Nanobody variants against a ketosteroid isomerase-like protein

Target, a ketosteroid isomerase-like protein from Pseudomonadota: MTTLTMDVLNKIIDAFNAHDVDTLVDSFAEDGEFLLAAGPDIWGTRLKGKAAIREALTKRFATTPDIQWTEGKNWIIGDKALSEWRVTATQPNGDKLDLRGCDLWEFRGDKIVKKDTYYKQIVK

Starting nanobody, numbered sequentially along the chain: QVQLVESGGGLVQAGGSLRLSCAASGFTLEDYSAAWFRRAPGKEREFVAAIMRSGALTYYADSVKGRFTISRDHAKNTVSLQMNSLRPEDTAVYYCAALYIITGKYARPERFKYWGQGTRVTVSA

Predicted starting complex, target first:
């Protein structure tokens, strides 16, 4: 049984930056959840299971083809992790996304059971 | 001056091994994903292998899977290609390339920002 290591986490982050949906979906457990930073609920949008996650990631990378996560720092405590990063993208309307955010991760072995994403809110 | 320089090419018999190295100067290669391409005589440049920024995720062309290994060394500012079980069909000029964003399994060569001059590999029967 493979455990959570920095190599496991780095591979997932590399796959996000490569827009490699197949590798990303394979990194989630069958019952894995991805909580998006935005949505109608207090937890944002909850994507449950590989099919929902694949659909959302495919759409994300099609609509923001230059999205990247940089300046990352990661911590692992047992089967949990924290990532902080800068996310940049050009949105379809030409607006620039450029903010700091983080993920709280929960793993079962080397598979993601929960990825909980938070963005800094820019208020003008 | 920004530069990528390949080394390690040469003549080798089929079944043999070579290790190619690509050194960056004038920029930090760690901030880039890197790839190897090759051009055989009379053919267009084709993708060989890529390695993402952290080094944890790699991609290979089907024709080289299991025989070639791409790796990177951030401290030395280099990317390497270990080529084992070489075949005459691997004869080509091999090019190192770097790109800030590599998306998908096979990046197109025209999207790469920095290129090396190439190193020749000849595999004799």
């Amino acid at each position: 049984m493979t455990t959570l290591t920095m190599d496991v986490l780095n591979k997932i982050i590399d796959a996000f930056n490569a827009h490699d949906v197949d590798t990303l979906v394979d990194s989630f457990a069958e019952d894995g959840e991805f909580l998006l930073a935005a949505g109608p609920d207090i937890w944002g949008t909850r994507l449950k299971g590989k099919a929902a996650i694949r659909e959302a990631l495919t759409k994300r990378f099609a609509t923001t083809p230059d999205i990247q996560w940089t300046e990352g720092k990661n911590w692992i405590i047992g089967d949990k992790a924290l990532s902080e990063w800068r996310v940049t993208a050009t949105q379809p309307n030409g607006d620039k996304l450029d903010l700091r955010g983080c993920d709280l991760w929960e793993f079962r072995g080397d598979k993601i059971v929960k990825k909980d994403t938070y963005y800094k809110q820019i208020v003008k | 001056q920004v530069q990528l320089v390949e080394s390690g090419g040469g003549l080798v018999q089929a079944g043999g091994s070579l290790r190619l190295s690509c050194a960056a100067s004038g920029f930090t290669l760690e901030d880039y994903s890197a790839a190897w391409f090759r051009r055989a005589p009379g053919k267009e440049r084709e993708f060989v292998a890529a390695i993402m920024r952290s080094g944890a995720l790699t991609y290979y062309a089907d024709s080289v899977k299991g025989r070639f290994t791409i790796s990177r060394d951030h401290a030395k500012n280099t990317v390497s290609l270990q080529m084992n079980s070489l075949r005459p069909e691997d004869t080509a000029v091999y090019y190192c390339a770097a790109l800030y964003i590599i998306t998908g399994k096979y990046a197109r060569p025209e999207r790469f920002k920095y290129w090396g001059q190439g190193t020749r590999v000849t595999v004799s029967a």

All structures and outcomes here were predicted by computation, and none was measured.

Round 1 made the binder substitutions T103A and F112Y in CDR3. T103 had rested against target A18 and H19, while F112 had no lasting target contact. Predicted affinity rose, and the variant became the template for further substitutions. A103 lay against target D66, and binder G104 and K105 formed backbone hydrogen bonds with target N17 and A18, respectively, although CDR2 lost some contact. A smaller residue at 103 may have let the loop settle differently, but neither substitution was tested alone.

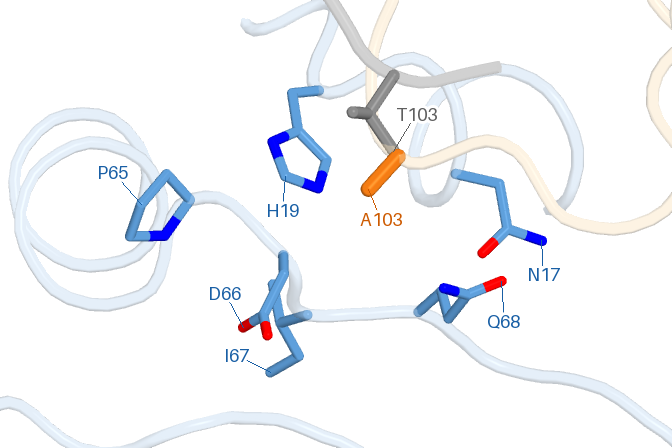
T103A near target N17, H19 and D66, with the old binder laid onto the new pose, the old side chain gray, the new one orange and target residues blue. The close-ups each come from a single predicted structure, whose polar contacts are dashed; the text follows the consensus of the predictions, so the two can differ.

Round 2 introduced R53K and G104K. R53, in CDR2, had grazed target D14, and G104 had bonded backbone to backbone with target N17. Modelled binding worsened, and the template was kept. K53 made only glancing contacts, while K104 met target H19 and gave up the backbone bond. Binder M52 and Y59 also came away from target A18. A side chain at 104 may have disturbed the close approach that glycine allowed.

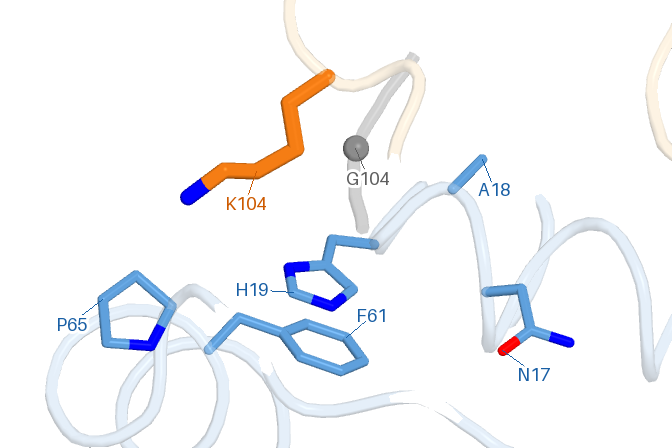
G104K beside target N17, A18 and H19.

Round 3 paired R53K with S54D. R53 had only brushed target D14, whereas S54 had hydrogen-bonded to it through both side chain and backbone and had touched target N10. With this pair, affinity was predicted to fall sharply below the template's. No reliable pose emerged, so new contacts could not be assigned. A plausible cause was that aspartate replaced a hydrogen-bond donor with a negative charge beside the acidic target D14.

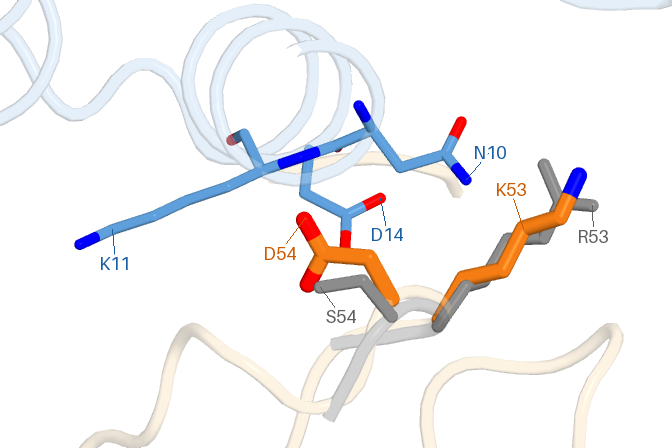
S54D and R53K near target N10, K11 and D14, with the variant laid onto the earlier design's pose.

Round 4 tested K113D alone, at a CDR3 position with no steady contact with the target. There was reason to expect stronger binding, and the substitution joined the template. D113 made no steady contact either, so the contacts did not explain the gain.

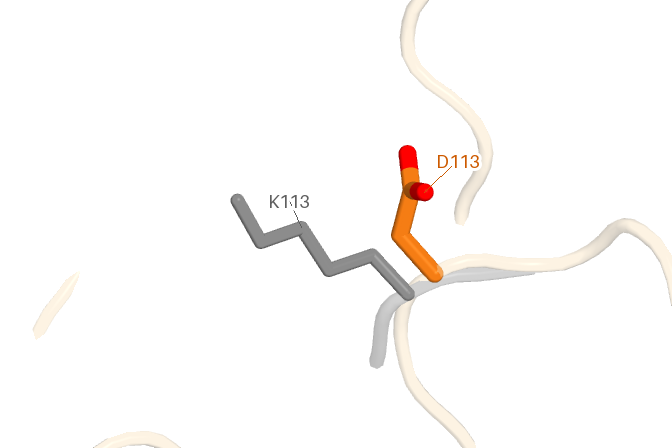
K113D, with no target residue close enough to be drawn.

Round 5 combined M52Y in CDR2 with I102N in CDR3. M52 had lain across D14, N17 and A18 on a target helix, and I102 had lightly touched target N17 and Q68. Binding was predicted to deteriorate greatly, and the pair was dropped. Y52 kept target D14 and A18 but lost N17, N102 made only faint contacts, and binder A103 left target D66 and Q68. A rigid ring may have fitted the helix less well than flexible methionine, though I102N could also have contributed.

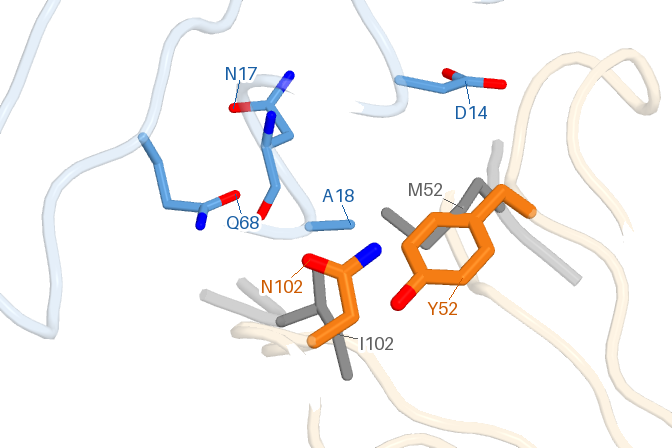
M52Y and I102N with target D14, N17, A18 and Q68.

Round 6 made A103N and G104K. A103 had sat against target D66 and Q68, and G104 had shared a backbone hydrogen bond with target N17. Computed affinity fell far below that of the template. N103 reached target H19 and bonded to the backbone of target P65, but K104 merely skimmed target A18 and H19. The new polar contact apparently did not make up for the lost backbone pairing.

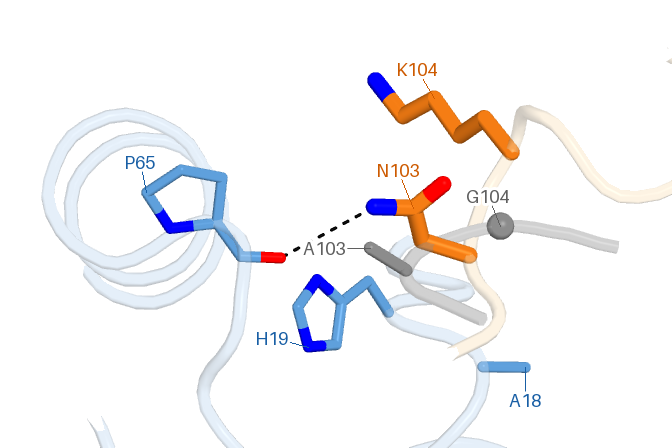
A103N and G104K near target A18, H19 and P65, with the old binder laid onto the new pose.

Round 7 introduced S33A and I102P. S33, in CDR1, had no lasting target contact, and I102 had grazed target N17 and Q68. The predicted verdict was improved binding, and both substitutions were carried forward. P102 nestled against target A18, and the backbones of binder A103 and G104 paired with those of target N17 and A18. A103 also traded target D66 and Q68 for H19. Proline restricts the backbone and may have held the loop in a shape suited to this pairing, although its effect was not separated from that of S33A.

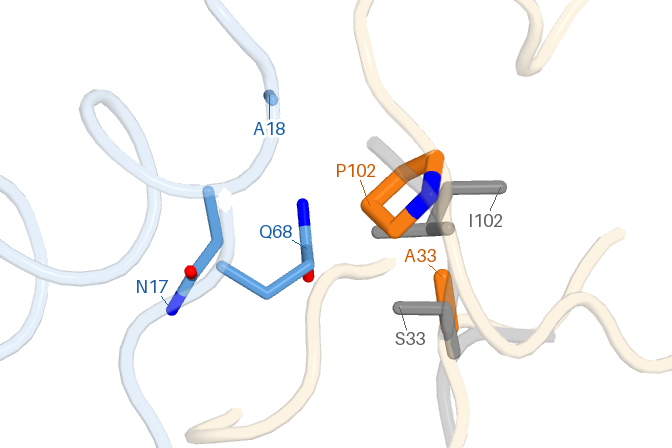
I102P and S33A, shown with target N17, A18 and Q68.

Round 8 combined G55D in CDR2 with Y100N in CDR3. G55 had brushed target D14, and Y100 had brushed target Q68 and T70. A binder carrying both was expected to lose much of its affinity, so the template stood. Neither new residue held a target contact, and the pose shifted. Binder R53 gained a salt bridge to target D14, while binder S54 lost its side-chain bond to that residue. Glycine may have been needed for the turn that aligned CDR2 on the helix.

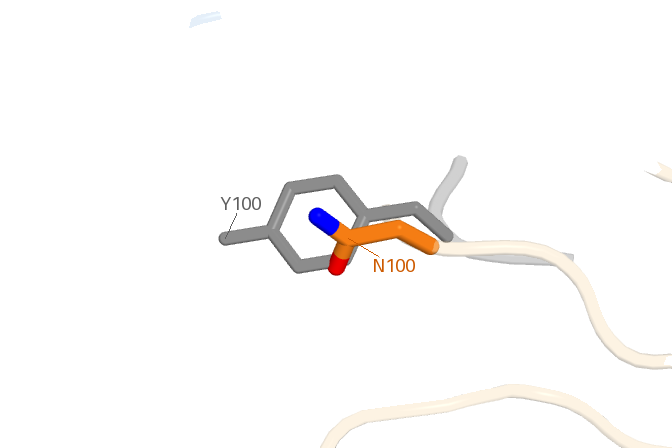
Y100N, with the old binder laid onto the new pose and no target residue near enough to draw.

Round 9 made G55A and L57V. G55 had only grazed target D14, whereas L57 had covered target K11, D14 and A15 and, in this template, bonded to D14 through its backbone. Modelled binding deteriorated severely, and the pair was set aside. The pose was too uncertain to read contacts from. Alanine may have strained the turn, and the shorter, beta-branched valine may have lacked leucine's reach.

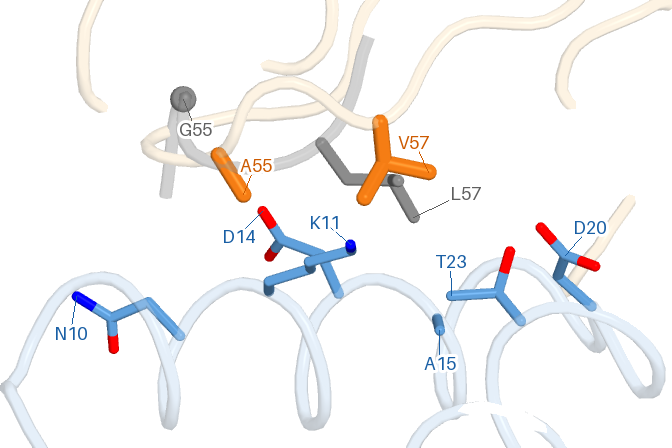
L57V and G55A near target K11, D14 and A15.

Round 10 introduced M52G and P102A. M52 had pressed against target D14 and A18, and P102 against target A18. There was reason to expect much weaker binding than the template's. G52 scarcely reached target D14. A102 still touched target A18, but binder A103 lost its backbone bond to target N17, and binder I101 left target Q68. Removing methionine probably left a gap, and removing proline may have loosened CDR3.

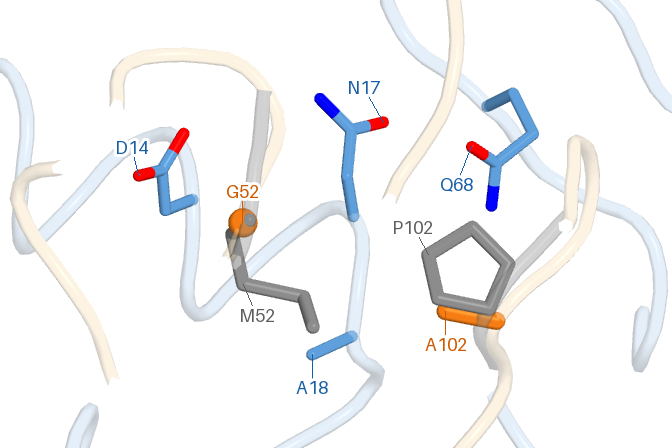
P102A and M52G with target D14, N17, A18 and Q68.

Round 11 paired P102Y with A103T. P102 had rested on target A18, while A103 had touched target H19 and bonded to the backbone of target N17. Predicted affinity fell steeply relative to the template. Y102 contacted target N17 and A18 and made a backbone hydrogen bond to target Q68, while T103 moved to target P65 and D66. The backbone bonds of binder 103 and 104 to the helix disappeared, suggesting that the bulkier pair had displaced the loop.

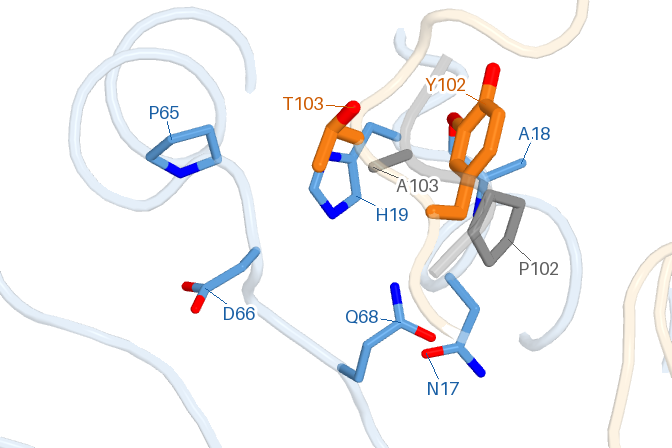
P102Y and A103T among target N17, A18, P65, D66 and Q68.

Round 12 applied A103N and G104K again, now to the template containing P102. Here A103 and G104 had paired with the backbones of target N17 and A18, and A103 had touched target H19. Computed binding worsened, and the pair was not kept. Both new residues contacted target H19, and K104 retained the backbone bond to target A18. N103, however, bonded to the backbone of target P65 in place of N17. As in round 6, asparagine may have drawn the loop toward a less useful partner.

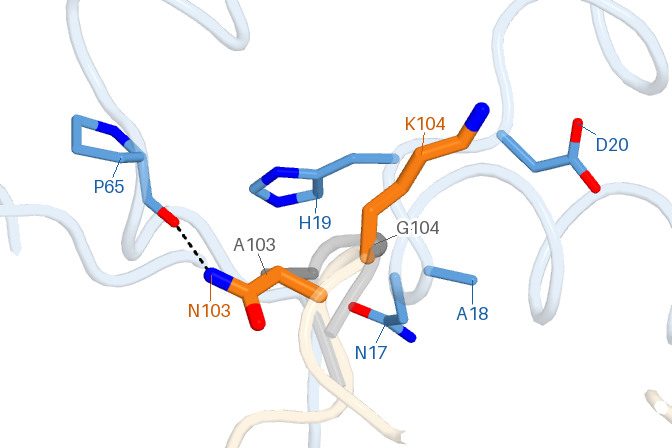
A103N and G104K beside target N17, A18, H19 and P65.

Round 13 made S54T and L57R. Both old residues had hydrogen-bonded to target D14, with S54 also touching target N10 and L57 lying over target K11 and A15. With these substitutions, affinity was predicted to drop far below the template's. No dependable pose was obtained. Threonine's extra methyl group may have crowded the turn, or arginine's charge may have been unwelcome beside target K11.

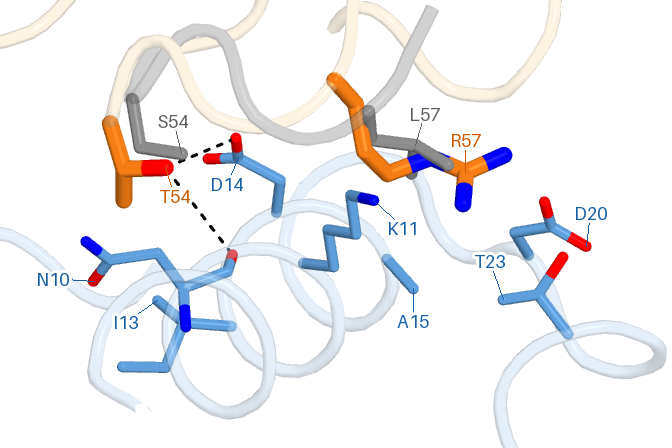
L57R and S54T near target N10, K11, D14 and A15.

Round 14 introduced R53N and Y100K. In this template R53 had hydrogen-bonded to Q68 on a target strand, and Y100 had skimmed target Q68 and T70. Binding probably deteriorated, according to the prediction, and the template was retained. N53 only grazed target D14, K100 only grazed target Q68, and binder P102 came off target A18. Asparagine was likely too short to reach the strand as arginine had.

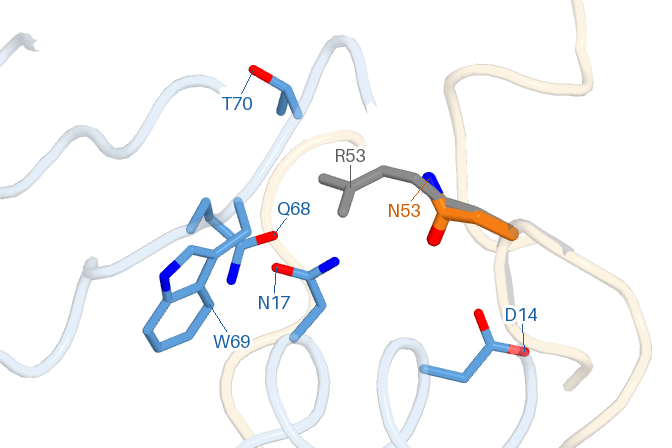
R53N with target D14, N17, Q68 and T70.

Round 15 combined M52L with G55S. M52 had spanned target D14 and A18, and G55 had lightly touched target D14. There was reason to expect far weaker binding, and neither substitution was kept. L52 held only target D14, and S55 had no steady contact. As in round 8, binder R53 gained a salt bridge to target D14 while binder S54 lost its side-chain bond there. The recurrence pointed to the loss of glycine as the cause of this rearrangement, though leucine's shorter reach may have added to the cost.

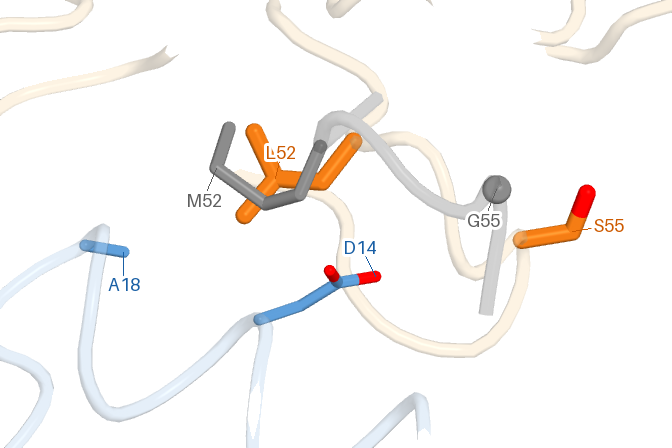
M52L and G55S beside target D14 and A18.

Round 16 made A103T and G104P, replacing the residues whose backbones had bonded to target N17 and A18. Predicted affinity fell greatly relative to the template. T103 barely reached target A18 and P65, P104 leaned on target H19, and the backbone pairing was gone. Proline lacks an amide hydrogen to donate, and threonine's branching may have further hindered the fit.

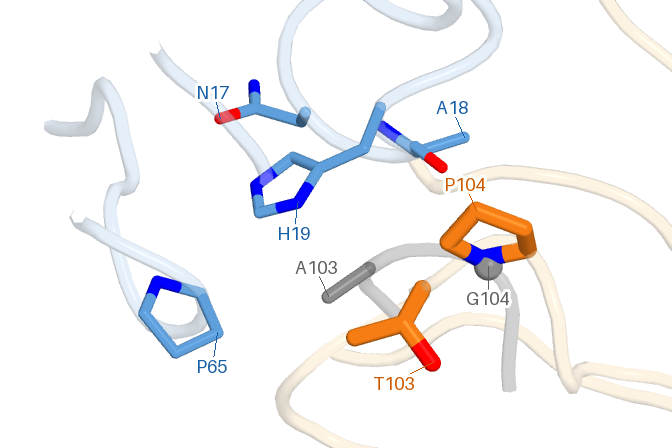
A103T and G104P near target N17, A18, H19 and P65.

The best design overall was the template from round 7, which carried S33A, I102P, T103A, F112Y and K113D. It was predicted to bind far better than the starting nanobody, and its interface was modelled with confidence.

Final sequence: QVQLVESGGGLVQAGGSLRLSCAASGFTLEDYAAAWFRRAPGKEREFVAAIMRSGALTYYADSVKGRFTISRDHAKNTVSLQMNSLRPEDTAVYYCAALYIPAGKYARPERYDYWGQGTRVTVSA

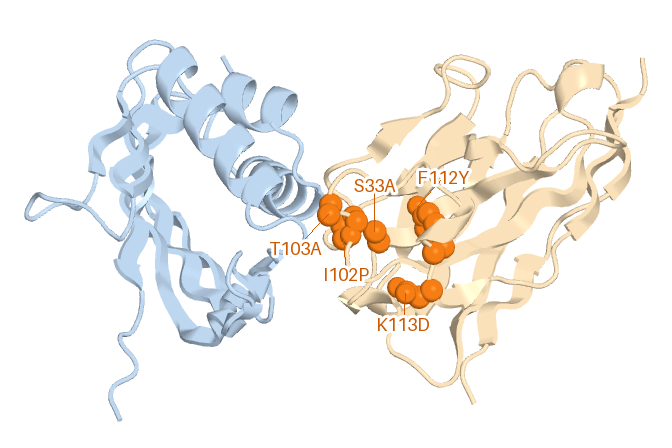
The whole final complex, with the target pale blue, the binder pale orange and the side chains that differ from the start as orange spheres.

The predictions favored a binder that gripped the target helix from N10 to A18 with both CDR2 and CDR3. In CDR2, this meant a small hydroxyl side chain at 54, bonding to target D14 together with the backbones of 54, 56 and 57, and glycine at 55. Flexible, nonpolar methionine at 52 and leucine at 57 covered the helix surface. At the edges, long binder R53 reached target Q68, and binder Y59, which was never varied, bonded to target D20.

In CDR3, the predictions favored proline at 102, alanine at 103 and glycine at 104, a compact run that paired its backbone with target N17 and A18 while binder I101 lay against target D66 and Q68. Away from the contacts, they preferred aspartate to lysine at binder 113. They disfavored variants with larger residues at 103 and 104, side chains at 55, charges at 54 or 57, or replacements for M52, even when these gained a hydrogen bond or salt bridge. Because those substitutions came in pairs, the preference at each single position remained an inference.